# Designing a nanobody against an archaeal PRC-barrel domain protein

The target was a PRC-barrel domain protein from Archaea.

Target sequence: MLVEMTQLVDRDVYTQEGRLLGRVTNVVLDVEGARIDGLYIAEPNALLVEESRSINVPFRWVSAVSDVILLKYFPRRITVKKASAAAKSSETPAAGGHAAQRAA

Starting nanobody, numbered sequentially along the chain: DVQLVESGGGVVQPGGSLRLSCVASGYTDSAYVVGWYRQAPGKEREKVAHIYDFGSTDYADSAKGRFTISRDESKNTVYLQMNSLRPEDTAAYYCRADDELFNEYYWGQGTLVTVSS

The predicted pose of the binder on its target:
């Protein structure tokens, strides 16, 4: 699939069930792989993502890019529960980035 | 809270086989990428295999052809089938779950594999 970056930023994203997930704030790149890693949504639909917590939607979940972006998969709801407060999440860039994370 | 528990490690002779299990608990509705990593004494932890949410897999060169990662979603379990084991496969094996939506990951406590000598 070939897309221009401006066809992604600011597009509405819908789940496979037709629910509005949110609008793309930024695009996360995998520079080493020369590919799009994911779509960053700063304020997703609170009914789908608890507290509208920012998410990075893996690009492999994208089914179509047209006037809107359609996902082939999204969980029915996302809760903000974690077991890994001591994990290396602090290496994640603050604004819309997906840091390359390697096993420690 | 998400927790990962590995099992299935042990001592085997060269050429033997083991199946490692990674059971996830506390959470069932998120998409996770699950991987197996290993760390031999005095070495850096290295990737062995990943399984993605649509079933595609990825292997380190050292594991290709010998190891198979698989998932049984009904049991919330990811397996690593290790065949044709060699002394250099001796390591602690760790399960890791990656929550890509939030750029977070969770480790298990590990299970020890010793290929005999």
């Amino acid at each position: 699939m070939l897309v221009e970056m401006t066809q992604l930023v600011d597009r509405d994203v819908y789940t496979q069930e037709g629910r509005l997930l949110g609008r793309v704030t930024n695009v996360v790149l995998d520079v080493e792989g020369a590919r799009i890693d994911g779509l960053y949504i700063a304020e997703p639909n609170a009914l789908l993502v608890e507290e509208s917590r920012s998410i990075n939607v893996p690009f492999r979940w994208v089914s179509a890019v047209s006037d809107v972006i359609l996902l082939k998969y999204f969980p029915r709801r996302i809760t903000v529960k974690k077991a890994s407060a001591a994990a290396k999440s602090s290496e994640t860039p603050a604004a819309g980035g997906h840091a390359a994370q390697r096993a420690a | 809270d998400v927790q990962l528990v590995e099992s299935g490690g042990g001592v085997v002779q060269p050429g033997g086989s083991l199946r490692l299990s990674c059971v996830a608990s506390g959470y069932t509705d998120s998409a996770y990428v699950v991987g197996w990593y290993r760390q031999a004494p005095g070495k850096e932890r290295e990737k062995v295999a990943h399984i993605y949410d649509f079933g595609s897999t990825d292997y380190a060169d050292s594991a290709k052809g010998r190891f198979t990662i698989s998932r049984d979603e009904s049991k919330n379990t990811v397996y690593l089938q290790m065949n044709s084991l060699r002394p250099e496969d001796t390591a602690a094996y760790y399960c890791r779950a990656d929550d890509e939506l939030f750029n977070e990951y969770y480790w298990g406590q590990g299970t020890l594999v010793t290929v005999s000598s």

Every structure and outcome below reflects a computational prediction of the interface, not a laboratory measurement.

## Round 1

The first substitutions in the binder were Ser30Glu, Phe54Gly and Phe102Trp, and predicted binding worsened. Phe54 in CDR2 had rested against target Trp61, Lys72 and Tyr73, and Phe102 in CDR3 against target Arg53, Ile55 and Ile78. Ser30 in CDR1 had only grazed the target.

The variant could not be placed reliably, so its contacts were unknown. Removing the ring at position 54 or enlarging the one at 102 could each have spoiled the fit. The starting design remained the baseline.

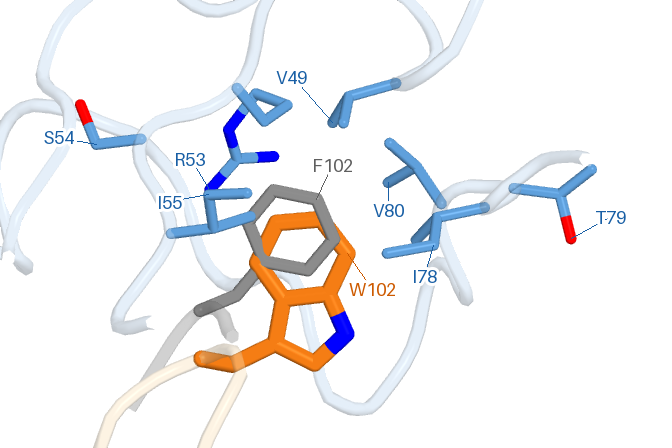
Binder Phe102Trp near target Arg53, Ile55 and Ile78, with the old side chain gray, the new one orange and target residues blue. Throughout, dashed lines are the polar contacts of just the one model drawn; some don't hold up in repeat predictions, and the text doesn't count them.

## Round 2

The Tyr52Asp and Asn103Phe variant was predicted to have higher affinity. In CDR2, Tyr52 had hardly reached target Arg60, whereas the negatively charged Asp52 lay against it and formed a salt bridge. In CDR3, Asn103 had only brushed target Asn56, while the larger Phe103 ring covered target Val28, Tyr40 and Asn56.

The binder also shifted, bringing its Phe54 against target Arg60 and giving its Glu100 a backbone hydrogen bond to target Asn56. Charge pairing and nonpolar burial could both have helped. This variant became the baseline.

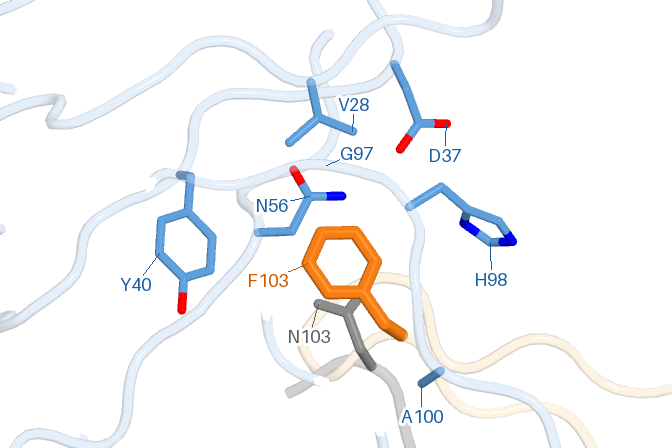
Binder Asn103Phe with target Val28, Tyr40 and Asn56.

## Round 3

After Ala31Ser and Phe103Asn, the modelled interface was about as stable as before. Residue 31 in CDR1 moved from target Trp61 to Tyr73. Restoring Asn103 gave up the packing against target Val28 and Tyr40, and binder Glu100 lost its backbone hydrogen bond, although binder Leu101 gained contact with target Val57.

The tie suggested that the Phe103 ring was dispensable here, unless Ser31 made up for it. Neither substitution was kept.

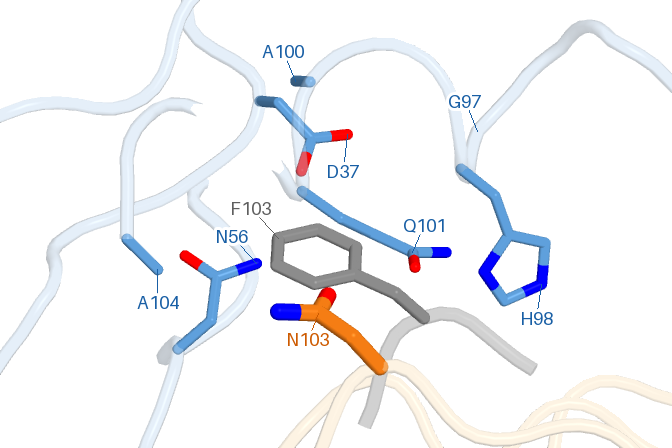
Binder Phe103Asn with target Asn56, His98 and Gln101.

## Round 4

Following Asp52Leu and Asp53Ser, the complex showed impaired binding in the prediction. Both CDR2 aspartates had formed salt bridges with target Arg60, and Asp53 had also hydrogen-bonded to target Trp61. Leu52 still touched the arginine and Ser53 hydrogen-bonded to it, but neither could balance its charge.

The likely lesson was that this part of the target preferred an acidic partner to neutral contact alone. The baseline was unchanged.

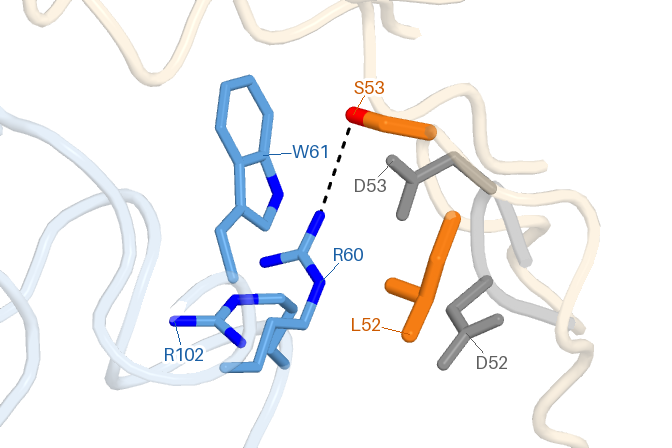
Binder Asp52Leu and Asp53Ser with target Arg60 and Trp61.

## Round 5

Swapping in Val33Leu and Asp53Glu made the nanobody a stronger predicted binder. Leu33 in CDR1 merely skimmed target Arg60, as valine had. Glu53 kept the salt bridge to target Arg60 and the hydrogen bond to target Trp61.

Glutamate's extra methylene may have allowed a more comfortable geometry, but the contacts did not explain the gain or show which substitution produced it. Both entered the baseline.

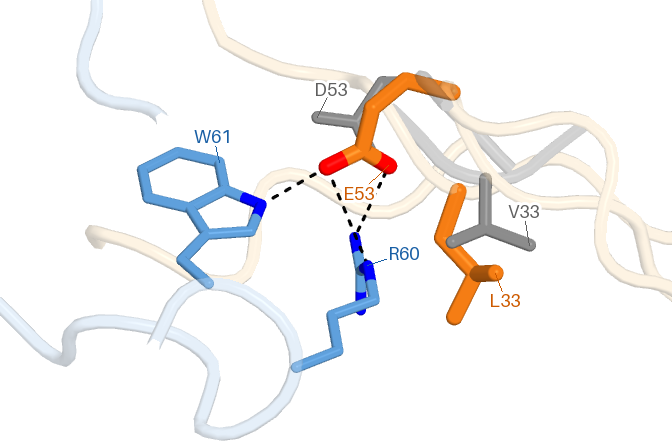
Binder Asp53Glu and Val33Leu with target Arg60 and Trp61.

## Round 6

Next came Glu53Tyr, Leu101Arg and Tyr106Gln, and predicted binding worsened. Tyr53 leaned on target Tyr73, giving up the bonds to target Arg60 and Trp61. In CDR3, Leu101 had nestled among target Ile55, Trp61 and Ile78. Arg101 kept the main-chain hydrogen bond to target Asn56, but lost Ile78 and brought a charge into a nonpolar patch.

Gln106 also dropped the hydrogen bond that tyrosine had made to target Lys81. Any of these losses could have mattered, and the baseline stood.

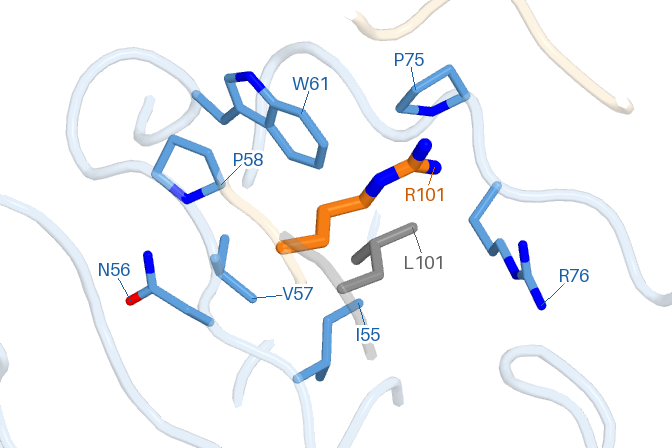
Binder Leu101Arg with target Ile55, Asn56 and Trp61.

## Round 7

The Glu100Met and Phe103Thr variant had lower computed affinity. Met100 in CDR3 preserved packing against target Pro58, but lost the salt bridge to target Arg60 and the backbone hydrogen bond to target Asn56. The small Thr103 reached that asparagine but not target Val28 or Tyr40.

Glu100 had sat near the like-charged target Asp37, yet any relief from repulsion was apparently outweighed. The substitutions were discarded.

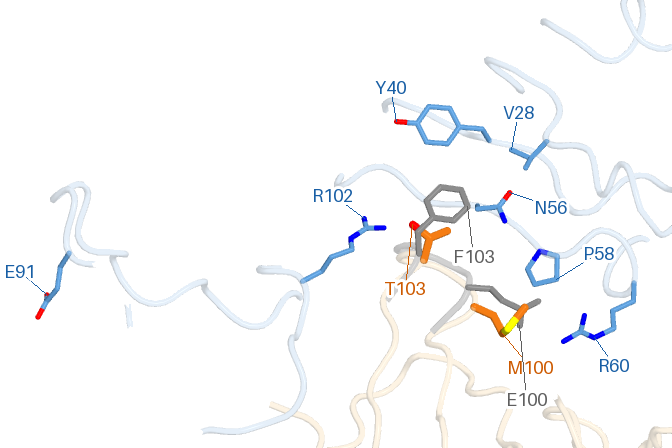
Binder Glu100Met and Phe103Thr with target Val28, Tyr40, Asn56, Pro58 and Arg60.

## Round 8

After Ser56Gly, Asp99Asn and Tyr106Glu, the interface was predicted to be more stable. None of the new residues, Gly56 in CDR2 or Asn99 and Glu106 in CDR3, touched the target consistently. Target Lys81 lost its hydrogen bond with binder Tyr106 and its faint contact with binder Asp99, and instead formed a salt bridge with Asp1 in the binder's framework.

The benefit may therefore have been indirect, arising from the binder's repositioning. All three substitutions were carried into the baseline.

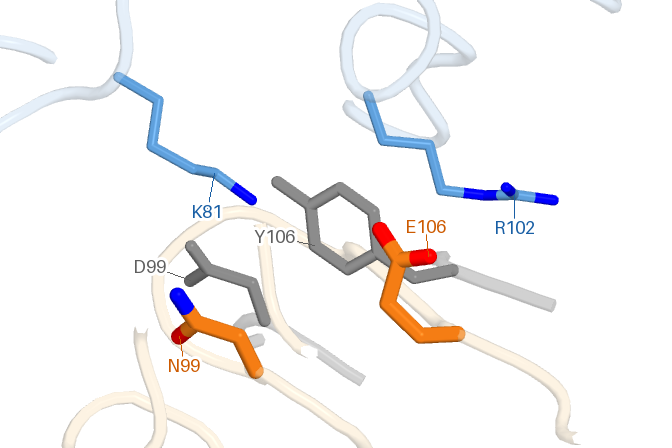
Binder Tyr106Glu and Asp99Asn with target Lys81 and Arg102.

## Round 9

Following Glu53Asp and Glu106Tyr, modelled binding was essentially unchanged. The shorter Asp53 no longer held target Arg60 or Trp61, and Tyr32 in CDR1 left target Trp61 and Pro75. Tyr106 recovered its hydrogen bond to target Lys81 as the salt bridge from binder Asp1 disappeared.

New CDR1 contacts may have compensated, since binder Thr28 met target Lys81 and binder Asp29 formed backbone hydrogen bonds with target Thr79. The baseline was retained.

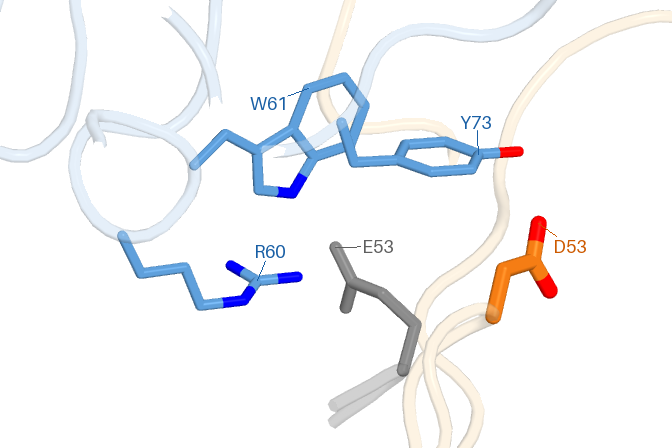
Binder Glu53Asp with target Arg60, Trp61 and Tyr73.

## Round 10

Introducing Tyr27Phe and Glu104Gly left the nanobody a weaker predicted binder. Position 27 in CDR1 was peripheral, exchanging a light touch on target Thr79 for one on Lys81. Glu104 in CDR3 had formed a salt bridge with target Arg53, which glycine could not replace.

Losing that charge pair, perhaps along with some loop rigidity, seemed the likelier cause, though it was not tested alone. The baseline stayed in place.

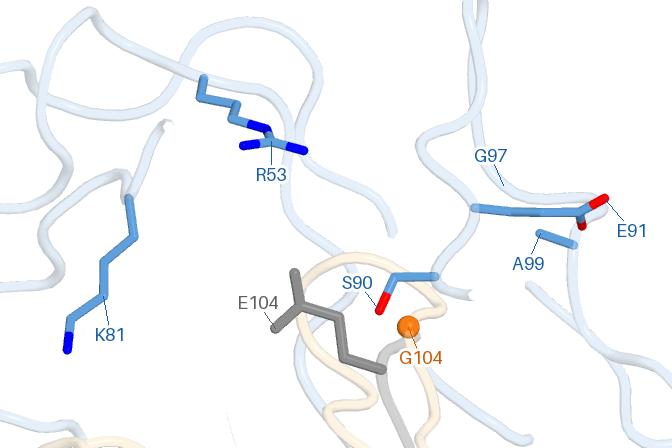
Binder Glu104Gly with target Arg53 and Lys81.

## Round 11

Tyr32Phe and Glu100Ala were examined together, and computed binding declined. Without its hydroxyl, the ring at position 32 still lay against target Trp61 and Pro75 but no longer met Tyr73. Ala100 retained the backbone hydrogen bond to target Asn56 while losing target Pro58 and the salt bridge to Arg60.

As in round 7, a neutral residue at position 100 accompanied a setback, consistent with a useful role for the acid. Neither substitution was adopted.

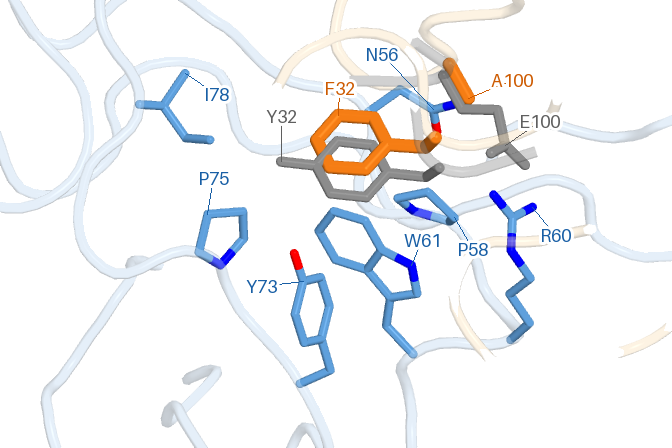
Binder Tyr32Phe and Glu100Ala with target Pro58, Arg60, Trp61, Tyr73 and Pro75.

## Round 12

The Leu101Lys and Phe102Tyr variant had much lower predicted affinity. Lys101 kept the main-chain bond to target Asn56 and touched target Trp61 and Ile78, but lost Ile55. Tyr102 had the same partners as phenylalanine, while binder Tyr32 slipped away from target Trp61 and Pro75.

The contact changes were modest for so large a drop. A plausible cost was stripping water from a charged amine and a hydroxyl beside nonpolar side chains. The baseline was kept.

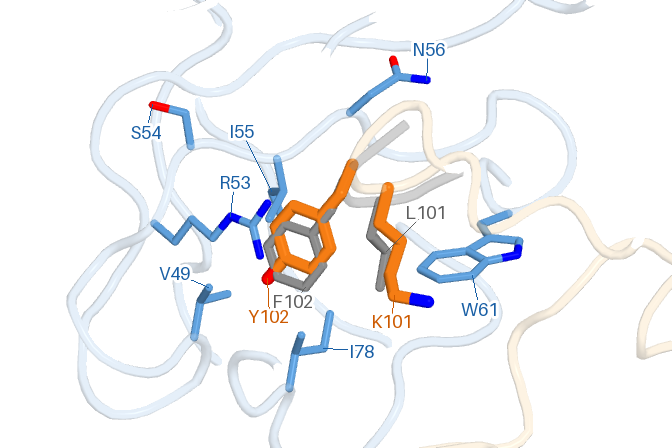
Binder Leu101Lys and Phe102Tyr with target Arg53, Ile55, Trp61 and Ile78.

## Round 13

After Leu101Thr and Tyr105Asn, the modelled interface was far less stable. Thr101 still reached target Ile55 and Ile78 and bonded to the backbone of target Asn56, but fell short of Trp61. Tyr105 in CDR3 had only grazed target Arg102, and Asn105 made no lasting contact. The salt bridge from binder Asp1 was lost too.

The result suggested that position 101 needed nonpolar bulk as well as its backbone bond. The variant was set aside.

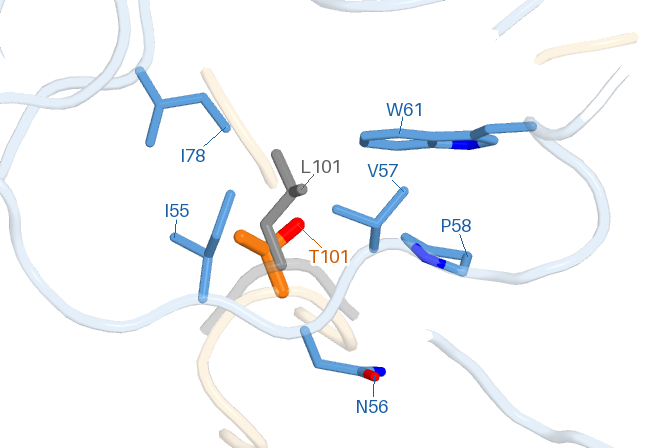
Binder Leu101Thr with target Ile55, Asn56, Trp61 and Ile78.

## Round 14

Following Glu53Trp and Leu101Gly, predicted binding was severely impaired. No dependable arrangement of the complex emerged, so only the old contacts could be interpreted. Tryptophan removed the charge that had paired with target Arg60, and glycine removed the side chain lying among target Ile55, Trp61 and Ile78.

Disturbing both patches at once probably accounted for the size of the loss. The baseline did not change.

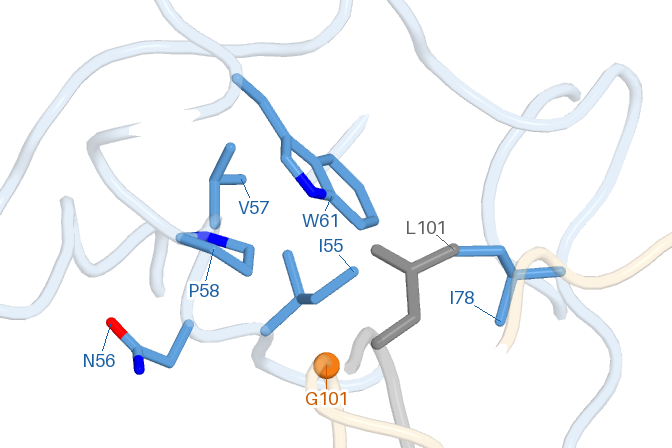
Binder Leu101Gly with target Ile55, Trp61 and Ile78.

## Round 15

Swapping in Glu53Asp and Phe103Gly produced a much weaker binder in the prediction. Asp53 hydrogen-bonded to target Tyr73 instead of engaging Arg60 and Trp61, and Gly103 abandoned target Val28, Tyr40 and Asn56. Binder Tyr32 and Asp52 also lost packing.

Asp53 had been tolerated in round 9, and loss of the Phe103 ring in round 3. Glycine may have loosened CDR3 in a way asparagine did not, or the two losses may have compounded. Neither was carried forward.

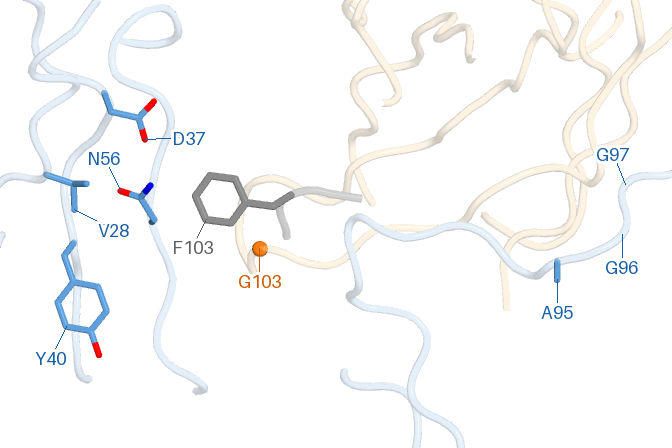
Binder Phe103Gly with target Val28, Tyr40 and Asn56.

## Round 16

The substitutions here were Tyr32Leu and Leu101Trp, and predicted binding worsened. Leu32 made none of tyrosine's contacts with target Trp61, Tyr73 and Pro75. Trp101 kept all of leucine's partners, while binder Asp1 parted from target Lys81.

The missing aromatic ring at position 32 offered the most visible explanation, although tryptophan may also have fitted awkwardly. The baseline held.

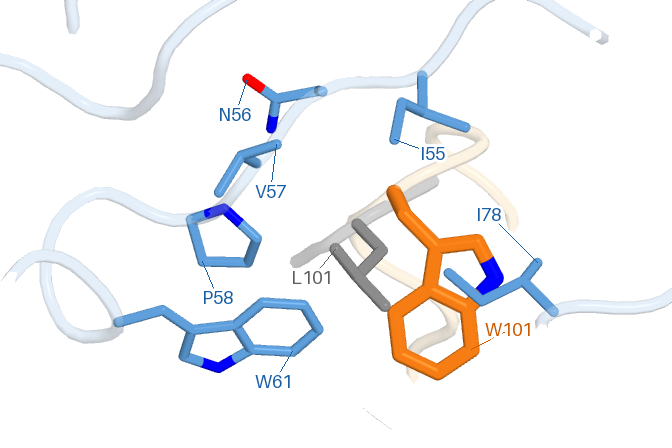
Binder Leu101Trp with target Ile55, Asn56, Trp61 and Ile78.

## Round 17

The Tyr27Glu, Asp52Pro and Phe102Leu variant had sharply reduced computed affinity. Glu27 gained a hydrogen bond to target Thr79 and contact with target Lys81. However, Pro52 scarcely met target Arg60, and the neighboring binder Glu53 lost its salt bridge, perhaps because proline distorted CDR2.

Leu102 only skimmed target Arg53, Ile55 and Ile78, where the broad phenylalanine ring had packed. Both loops thus appeared to lose their grip, and the baseline was retained.

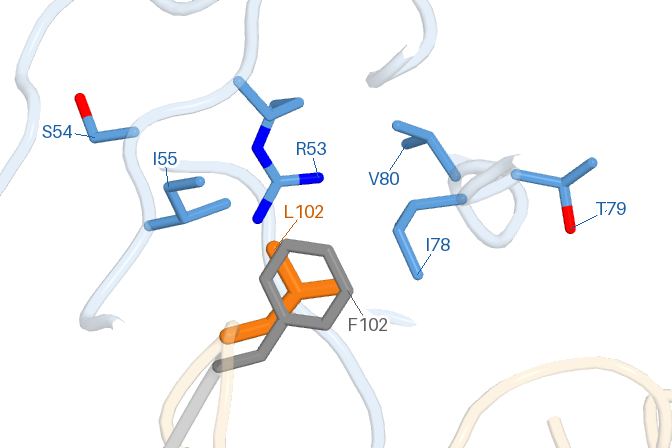
Binder Phe102Leu with target Arg53, Ile55 and Ile78.

## The resulting design and the target's preferences

The best design was the baseline from round 8, which was predicted to bind far better than the starting nanobody. It carried Val33Leu, Tyr52Asp, Asp53Glu, Ser56Gly, Asp99Asn, Asn103Phe and Tyr106Glu.

Final sequence: DVQLVESGGGVVQPGGSLRLSCVASGYTDSAYLVGWYRQAPGKEREKVAHIDEFGGTDYADSAKGRFTISRDESKNTVYLQMNSLRPEDTAAYYCRADNELFFEYEWGQGTLVTVSS

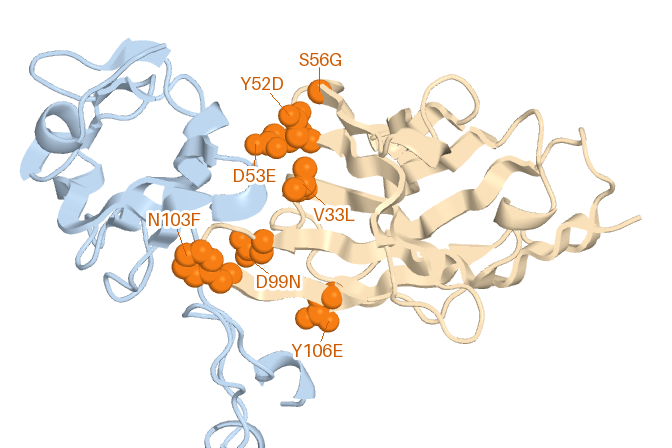
The final complex, with the target pale blue, the binder pale orange and the side chains that differ from the start as orange spheres.

The predictions favored a nonpolar center in CDR3. Binder Leu101 lay among target Ile55, Trp61 and Ile78 with its backbone bonded to target Asn56, and binder Phe102 covered target Arg53, Ile55 and Ile78. Binder Phe103 extended the packing to target Val28 and Tyr40, although asparagine was tolerated there in one combination. From the other loops, the aromatic Tyr32 and Phe54 rested against target Trp61 and Tyr73.

Around this center, the predictions favored acids facing the target's arginines: binder Asp52, Glu53 and Glu100 by target Arg60, and binder Glu104 by target Arg53. They disfavored variants that neutralized those acids, removed the rings at binder positions 32, 54 or 102, put glycine or threonine at 103, or made 101 charged, small or much bulkier. Because substitutions were always made in groups, these preferences were inferred from combinations, with the most repeated support for leucine at position 101.